The target is a WhiB family transcriptional regulator from Rhodococcus.

Target sequence: MNPENIPSIADHPNFRLASCRQVDPQTADEYWHPQRYNSAVAKMARRICQGCVILDDCRTYALKTLPEHGIWGGLDPHQIEQAAGYGGQGA

Starting nanobody, numbered sequentially along the chain: QVQLVESGGGLVQSGDSLRLSCTASGRTSEIDVIGWYRQAPGKRRELVADIDDDDDTNYADSVKGRFTISRDNTKDTVYLQMNSLKPEDTAVYYCNAFSESLVSSYWGKGTQVTVSS

Modelled complex:
Amino acid sequence: MNPENIPSIADHPNFRLASCRQVDPQTADEYWHPQRYNSAVAKMARRICQGCVILDDCRTYALKTLPEHGIWGGLDPHQIEQAAGYGGQGA
Amino acid sequence: QVQLVESGGGLVQSGDSLRLSCTASGRTSEIDVIGWYRQAPGKRRELVADIDDDDDTNYADSVKGRFTISRDNTKDTVYLQMNSLKPEDTAVYYCNAFSESLVSSYWGKGTQVTVSS
Repeated sequence: MNPENIPSIADHPNFRLASCRQVDPQTADEYWHPQRYNSAVAKMARRICQGCVILDDCRTYALKTLPEHGIWGGLDPHQIEQAAGYGGQGA
Repeated sequence: QVQLVESGGGLVQSGDSLRLSCTASGRTSEIDVIGWYRQAPGKRRELVADIDDDDDTNYADSVKGRFTISRDNTKDTVYLQMNSLKPEDTAVYYCNAFSESLVSSYWGKGTQVTVSS
């Protein structure tokens, strides 16, 4: 989810240089919105993110908006929740 | 820079086995992840199985125990062994390969698998 008034990461001035933007849309969808987060596809996407020029900004965005799907800032949704402090409370 | 060719599809009966092959050519030393996807008419494309550069594998729940992905690095070929086939396995099967160094993905044209009752 994206809380009201947080701009999309797509509006970041360097978004076009993001590593996930260097591939075709089908690849971007399959790798950064993977069907299973423990797949080789998902592990590769997280690895590519570690070299992304906007990694820190993308991760900060993810921690603020808590996206329920996809890989953001090198993290899957569970990792994002853990980093944001939500994973230890109700599970 | 990398071309993928699938082979081994066909028409079989329920309970049969097939082995699909995905052969890569070109800059194949740059390939890190290879996966098999399938798409049946009217359904979303499903990631069936993938294998990374450490030969770690992952499978969809619908195929675990029946399908095995493997790599033959000496021939740049990845296989999908499909045992105990069911009519619901009917789909076009696509090979996908990803290169970390090139930040590039490649897709095959697909091979049809049809499993009759």

All structures and binding effects here are computed, and only experiments could confirm them.

## Variant 1: Y59L, N96I

The binder changes from Y to L at position 59 in CDR2 and N to I at position 96 in CDR3. Y59 grazes target R36, and N96 hydrogen-bonds to target Y31. Predicted affinity decreases sharply, so the starting design remains the incumbent, the best so far. L59 still grazes R36, but I96 has no steady contact, and the pose shifts, pulling binder D50 from target S39 and A40. Position 96 may need a polar group, though the edits are not separated.

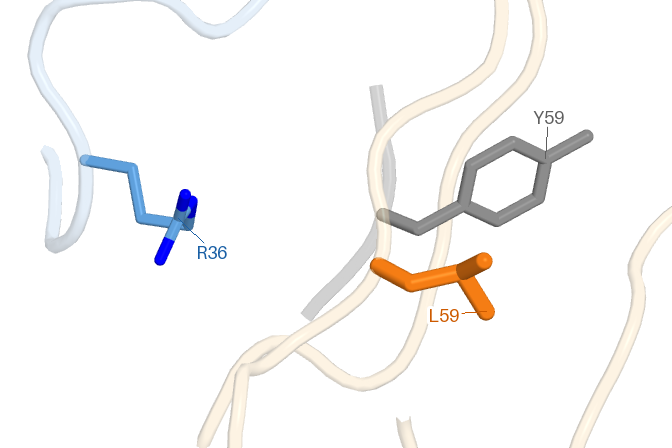
Y59L beside target R36, with the old side chain gray, the new one orange and target residues blue. These views use one predicted model apiece and draw its polar contacts as dashes; a bond that most other predictions lack is treated as absent in the text.

## Variant 2: D32E, D56L, N96M

The edits are D to E at position 32 in CDR1, D to L at position 56 in CDR2 and N to M at position 96. D32 rests on target M44, D56 forms a salt bridge with target K43, and N96 bonds to Y31. The variant is far less likely to bind, by the model, and has no reliable pose. Losing either polar partner could be responsible.

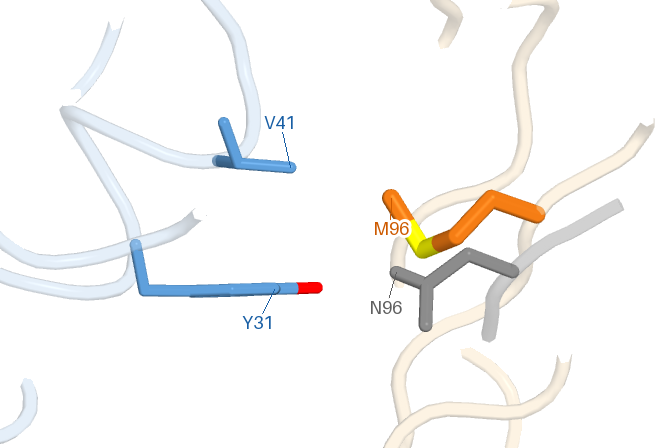
N96M with target Y31 and V41.

## Variant 3: D56Y

A single edit, D to Y at position 56, replaces the acid paired with target K43. It is predicted to weaken binding greatly, and the model cannot place the binder with confidence. A small, negatively charged side chain probably suits this lysine better than a bulky neutral ring.

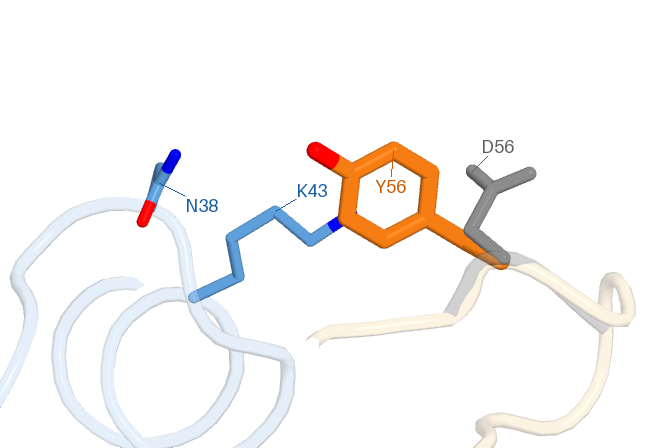
D56Y, laid onto the incumbent's pose, with target N38 and K43.

## Variant 4: D56Y, Y59M, S105Y

D to Y at position 56 joins Y to M at position 59 and S to Y at position 105 in CDR3. The old residues respectively pair with target K43, graze R36 and hydrogen-bond to T27. The variant comes out far behind in the prediction, again without a dependable pose. D56Y alone has that effect, so little is learned about its companions.

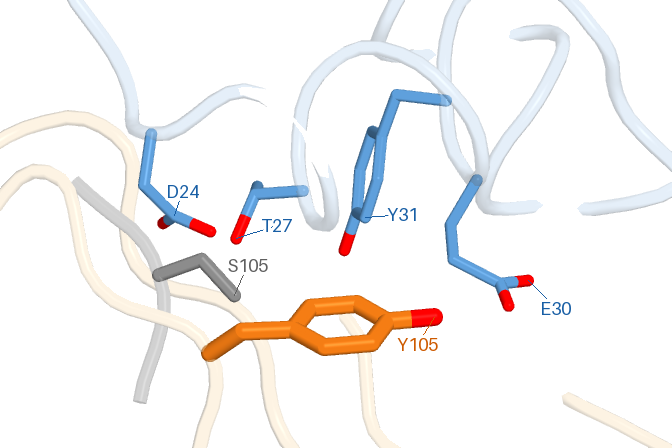
S105Y with target D24, T27, E30 and Y31.

## Variant 5: D32N, I51V, Y59W

This variant carries D to N at position 32, I to V at position 51 and Y to W at position 59. D32 lies against target M44, while I51 and Y59 only brush A40 and R36. Predicted affinity decreases. N32 and V51 keep similar contacts, and W59 bonds to R36 through its backbone. Elsewhere, binder E100 loses packing on target R47 and binder W107 on target E30, but no one edit clearly explains the decline.

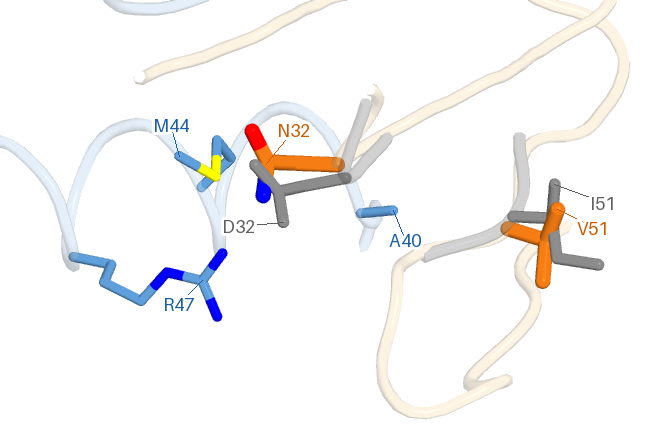
D32N and I51V with target A40, M44 and R47.

## Variant 6: D53W

The edit is D to W at position 53 in CDR2, where the aspartate forms a salt bridge with target R47. It is predicted to strengthen binding, and the variant becomes the incumbent. W53 lies across K43, M44 and R47 on one target helix, and binder D52 gains packing on A40. In this design, a broad ring against methionine and the long stems of lysine and arginine seems to outweigh the lost charge pair.

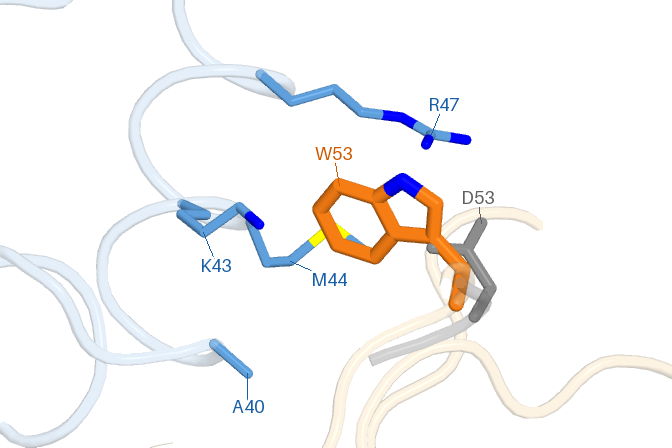
D53W with target A40, K43, M44 and R47.

## Variant 7: N58S, V103L

The edits are N to S at position 58 in CDR2 and V to L at position 103 in CDR3. N58 hydrogen-bonds to target R36 and N38 and touches S39, while V103 contacts target Q22. Predicted affinity increases, and both edits enter the incumbent. S58 keeps the R36 bond and the packing but drops the bonds to N38. L103 meets target V23, and binder D54 gains a salt bridge with K43. The nonpolar leucine–valine contact may help, though neither edit is tested alone.

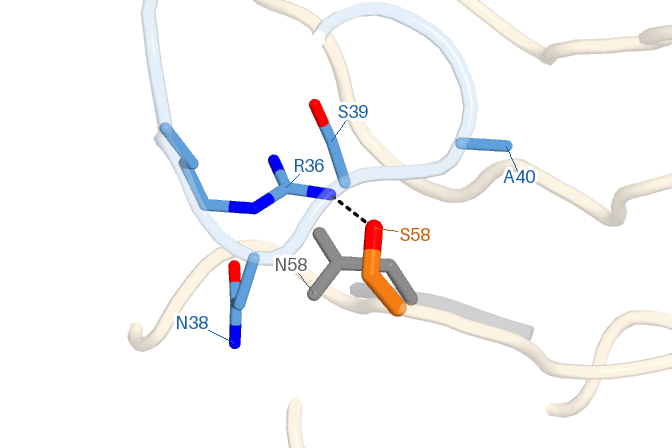
N58S with target R36, N38, S39 and A40.

## Variant 8: D52W

D to W at position 52 replaces a CDR2 residue that sits against target A40 and forms a salt bridge with K43. The edit is predicted to diminish binding severely, and no credible pose emerges. Tryptophan removes the charge and probably needs more room than this site offers.

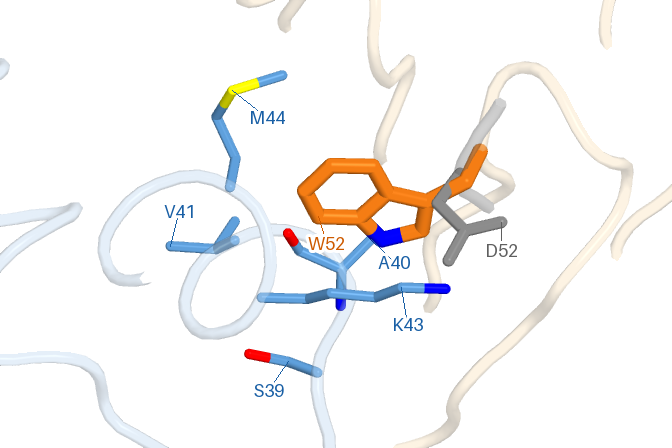
D52W, laid onto the incumbent's pose, with target S39, A40, V41, K43 and M44.

## Variant 9: D54E, S99I

Here the edits are D to E at position 54 and S to I at position 99. D54 pairs with target K43, and S99 in CDR3 has no steady contact. Predicted affinity is about unchanged, and the incumbent stays. E54 keeps the salt bridge and I99 finds no partner, so either acid appears able to reach the flexible lysine.

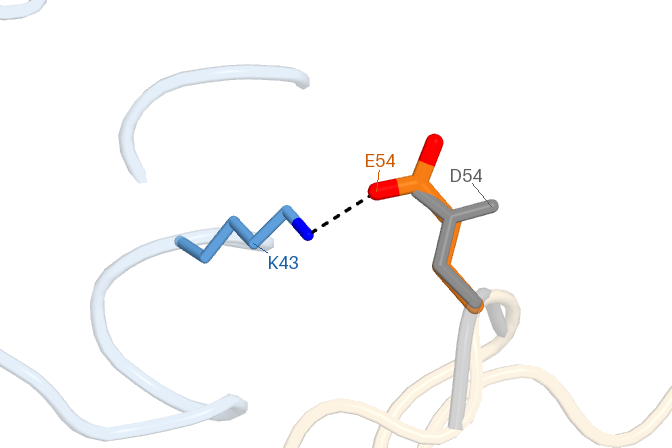
D54E with target K43.

## Variant 10: D32N, S105G

D to N at position 32 accompanies S to G at position 105. D32 touches target M44, and S105 hydrogen-bonds to T27. The variant comes out level in the prediction and is not kept. N32 still meets M44, a contact that needs no charge, and the G105 backbone bonds to target D24.

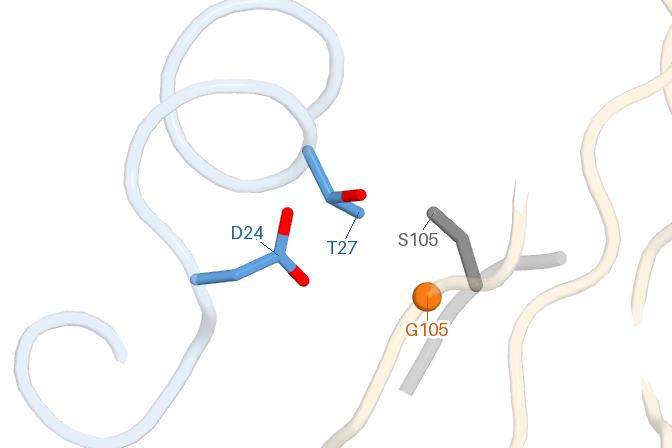
S105G with target D24 and T27.

## Variant 11: S105G

S to G at position 105 now comes alone, removing the hydroxyl bonded to target T27. The variant is about as likely to bind, by the model, and the incumbent stands. G105 again bonds to D24, and binder L103 gains target Q22 and I48, while binder N96 loses its bond to Y31. These gains and losses may cancel.

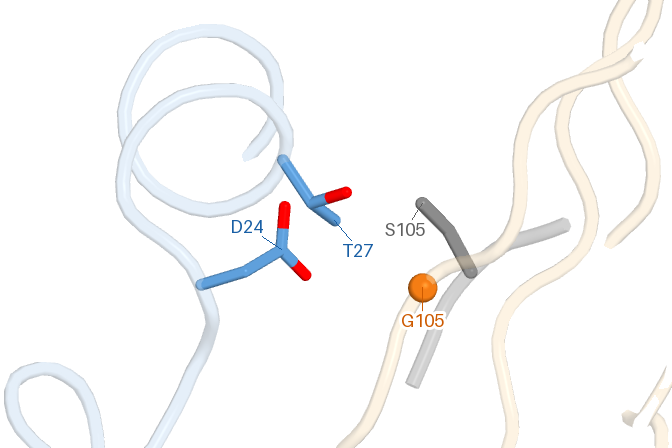
The lone S105G edit with target D24 and T27.

## Variant 12: Y59L, N96E, F98Y

The edits are Y to L at position 59, N to E at position 96 and F to Y at position 98. The Y59 backbone now bonds to target R36, N96 bonds to Y31, and F98 nestles among V23, T27, Y31, M44 and I48. Predicted affinity holds steady, so none is adopted. L59 only grazes R36, Y98 keeps most of the ring's contacts, and E96 bonds to Y31 despite the like charge of target E30 nearby. Tolerance of L59 here points toward I96 as the trouble in variant 1.

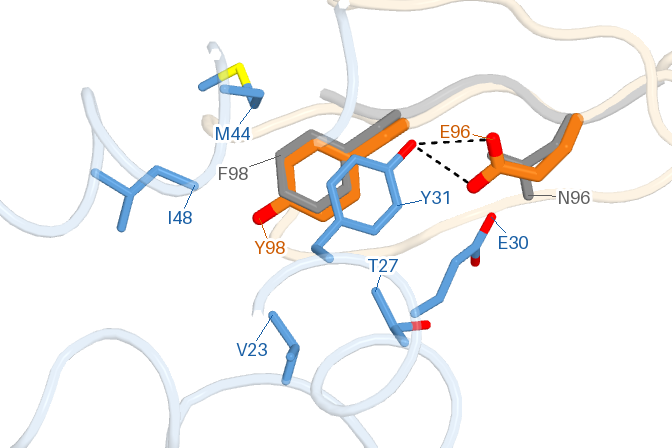
F98Y and N96E with target V23, T27, E30, Y31, M44 and I48.

## Variant 13: D50E, F98L

D to E at position 50 comes with F to L at position 98. D50 in CDR2 hydrogen-bonds to the backbone of target A40 and V41, and F98 fills the largely nonpolar patch around Y31, M44 and I48. The pair is predicted to weaken binding drastically, leaving no trustworthy pose. Glutamate may be too long for those backbone bonds, or leucine too small for the patch.

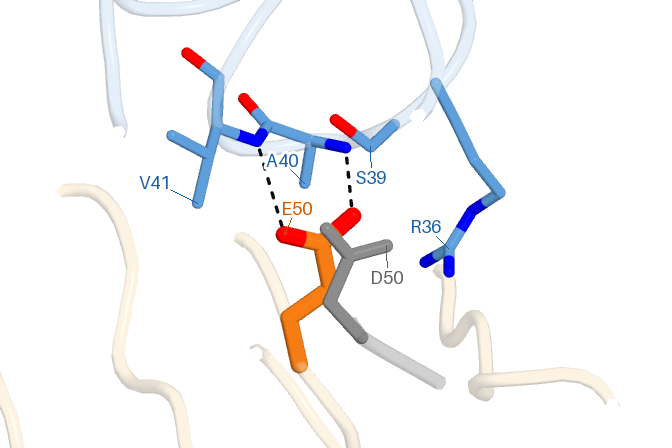
D50E with target R36, S39, A40 and V41.

## Variant 14: D32E, Y59W

The edits are D to E at position 32, which touches target M44, and Y to W at position 59, whose backbone bonds to R36. The variant ties with the incumbent in the prediction and is set aside. Both contacts persist, probably because neither depends on the exact side chain.

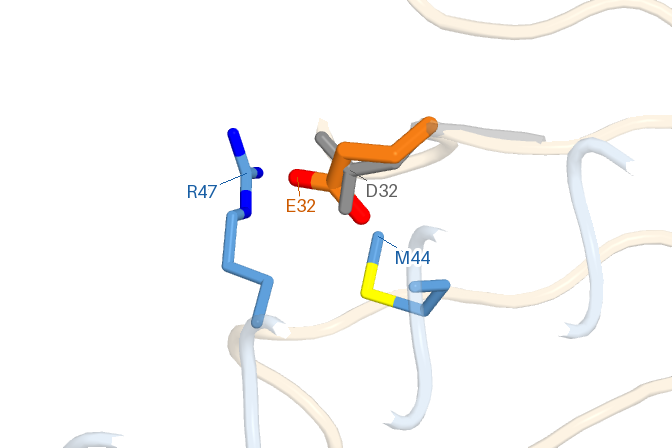
D32E with target M44 and R47.

## Variant 15: D50L, F98R

D to L at position 50 and F to R at position 98 replace the acid bonded to the target backbone at A40 and V41 and the ring lying on M44 and I48. The variant is much less likely to bind, by the model. The pose shifts, with L50 touching only V41 and R98 only T27. Leucine cannot accept hydrogen bonds, and arginine is a poor match for a nonpolar patch, so both edits may contribute.

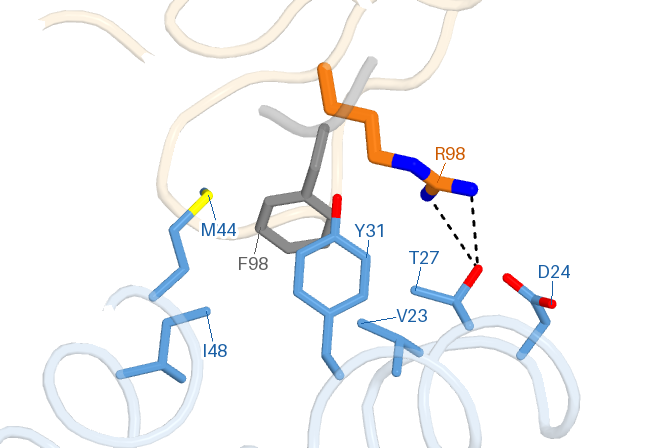
F98R with target V23, D24, T27, Y31, M44 and I48.

## Variant 16: L102P, S105G, Y106N

CDR3 receives L to P at position 102, S to G at position 105 and Y to N at position 106. Of the old residues, only S105 has a steady contact, its bond to target T27. The combination is predicted to boost binding and becomes the incumbent. P102 has no steady contact, G105 and N106 just brush the target near T27, and binder N96 switches its bond from Y31 to T27. These contacts explain little. Since S105G alone is neutral, the other edits probably matter, perhaps by reshaping the loop.

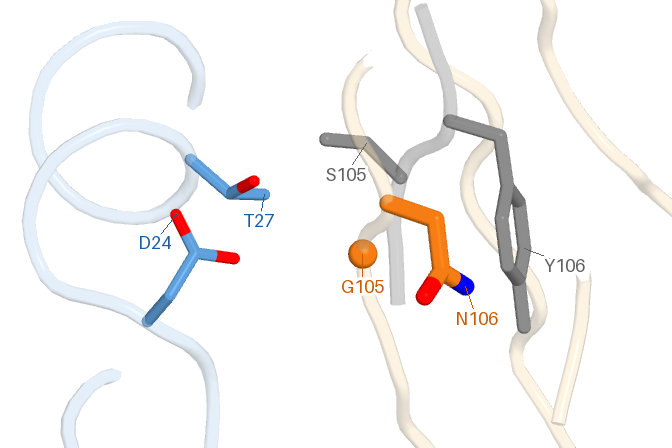
S105G and Y106N with target D24 and T27.

## Variant 17: D32N, W53D, D54E

The edits are D to N at position 32, W to D at position 53 and D to E at position 54. D32 touches target M44, W53 covers K43, M44 and R47, and D54 grazes K43. Predicted affinity stays about the same, and the incumbent is retained. N32 keeps M44, D53 has no steady contact, and E54 forms a salt bridge with K43. That bridge may offset the lost packing, or the ring may matter less in this background.

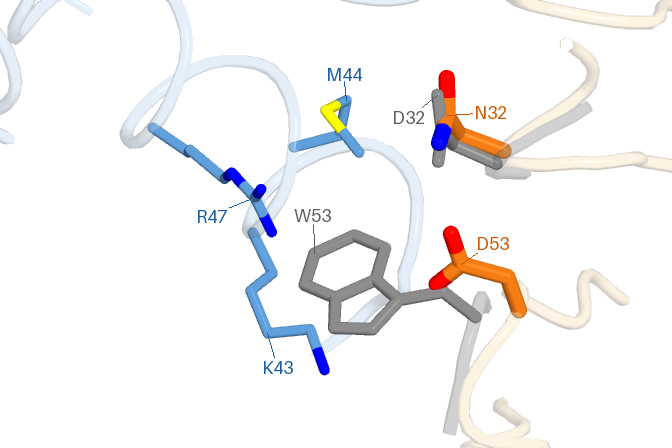
W53D and D32N with target K43, M44 and R47.

## What the predictions favor

The best design is variant 16, which carries D53W, N58S, L102P, V103L, S105G and Y106N. It has a confidently modelled interface and comes out far ahead of the start in the prediction.

Its sequence: QVQLVESGGGLVQSGDSLRLSCTASGRTSEIDVIGWYRQAPGKRRELVADIDWDDDTSYADSVKGRFTISRDNTKDTVYLQMNSLKPEDTAVYYCNAFSESPLSGNWGKGTQVTVSS

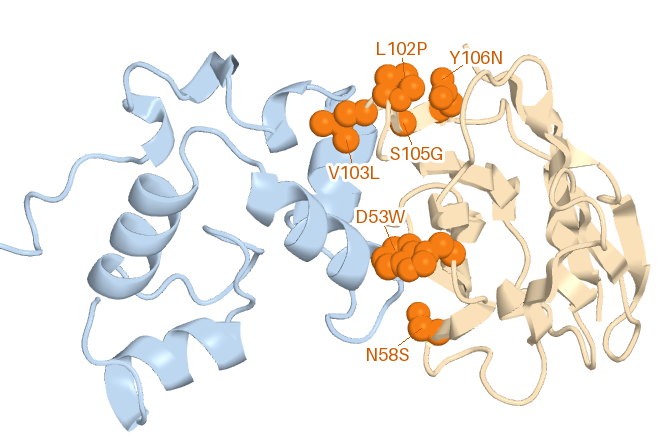
The whole final complex, with the target pale blue, the binder pale orange and side chains that differ from the start as orange spheres.

The predictions favor short acids in CDR2: D52 and D56 for target K43, and D50 for the backbone of A40 and V41. They also favor an aromatic ring, F or Y, at binder position 98 against target Y31, M44 and I48, and a polar residue at position 96 near T27 and Y31. The evidence for positions 50, 96 and 98 comes only from combined edits.

Around this core, W53 adds helpful but replaceable packing, S58 bonds to target R36, and L103 meets V23 and I48. Framework residues Y37, R45, L47 and W107, never edited here, contact the target from D24 to V41. Binder positions 32, 54 and 59 tolerate some substitution.

The clearest thing to avoid is a bulky neutral residue at position 52 or 56. The predictions also argue against lengthening or neutralizing D50, removing the ring at position 98, or making position 96 nonpolar.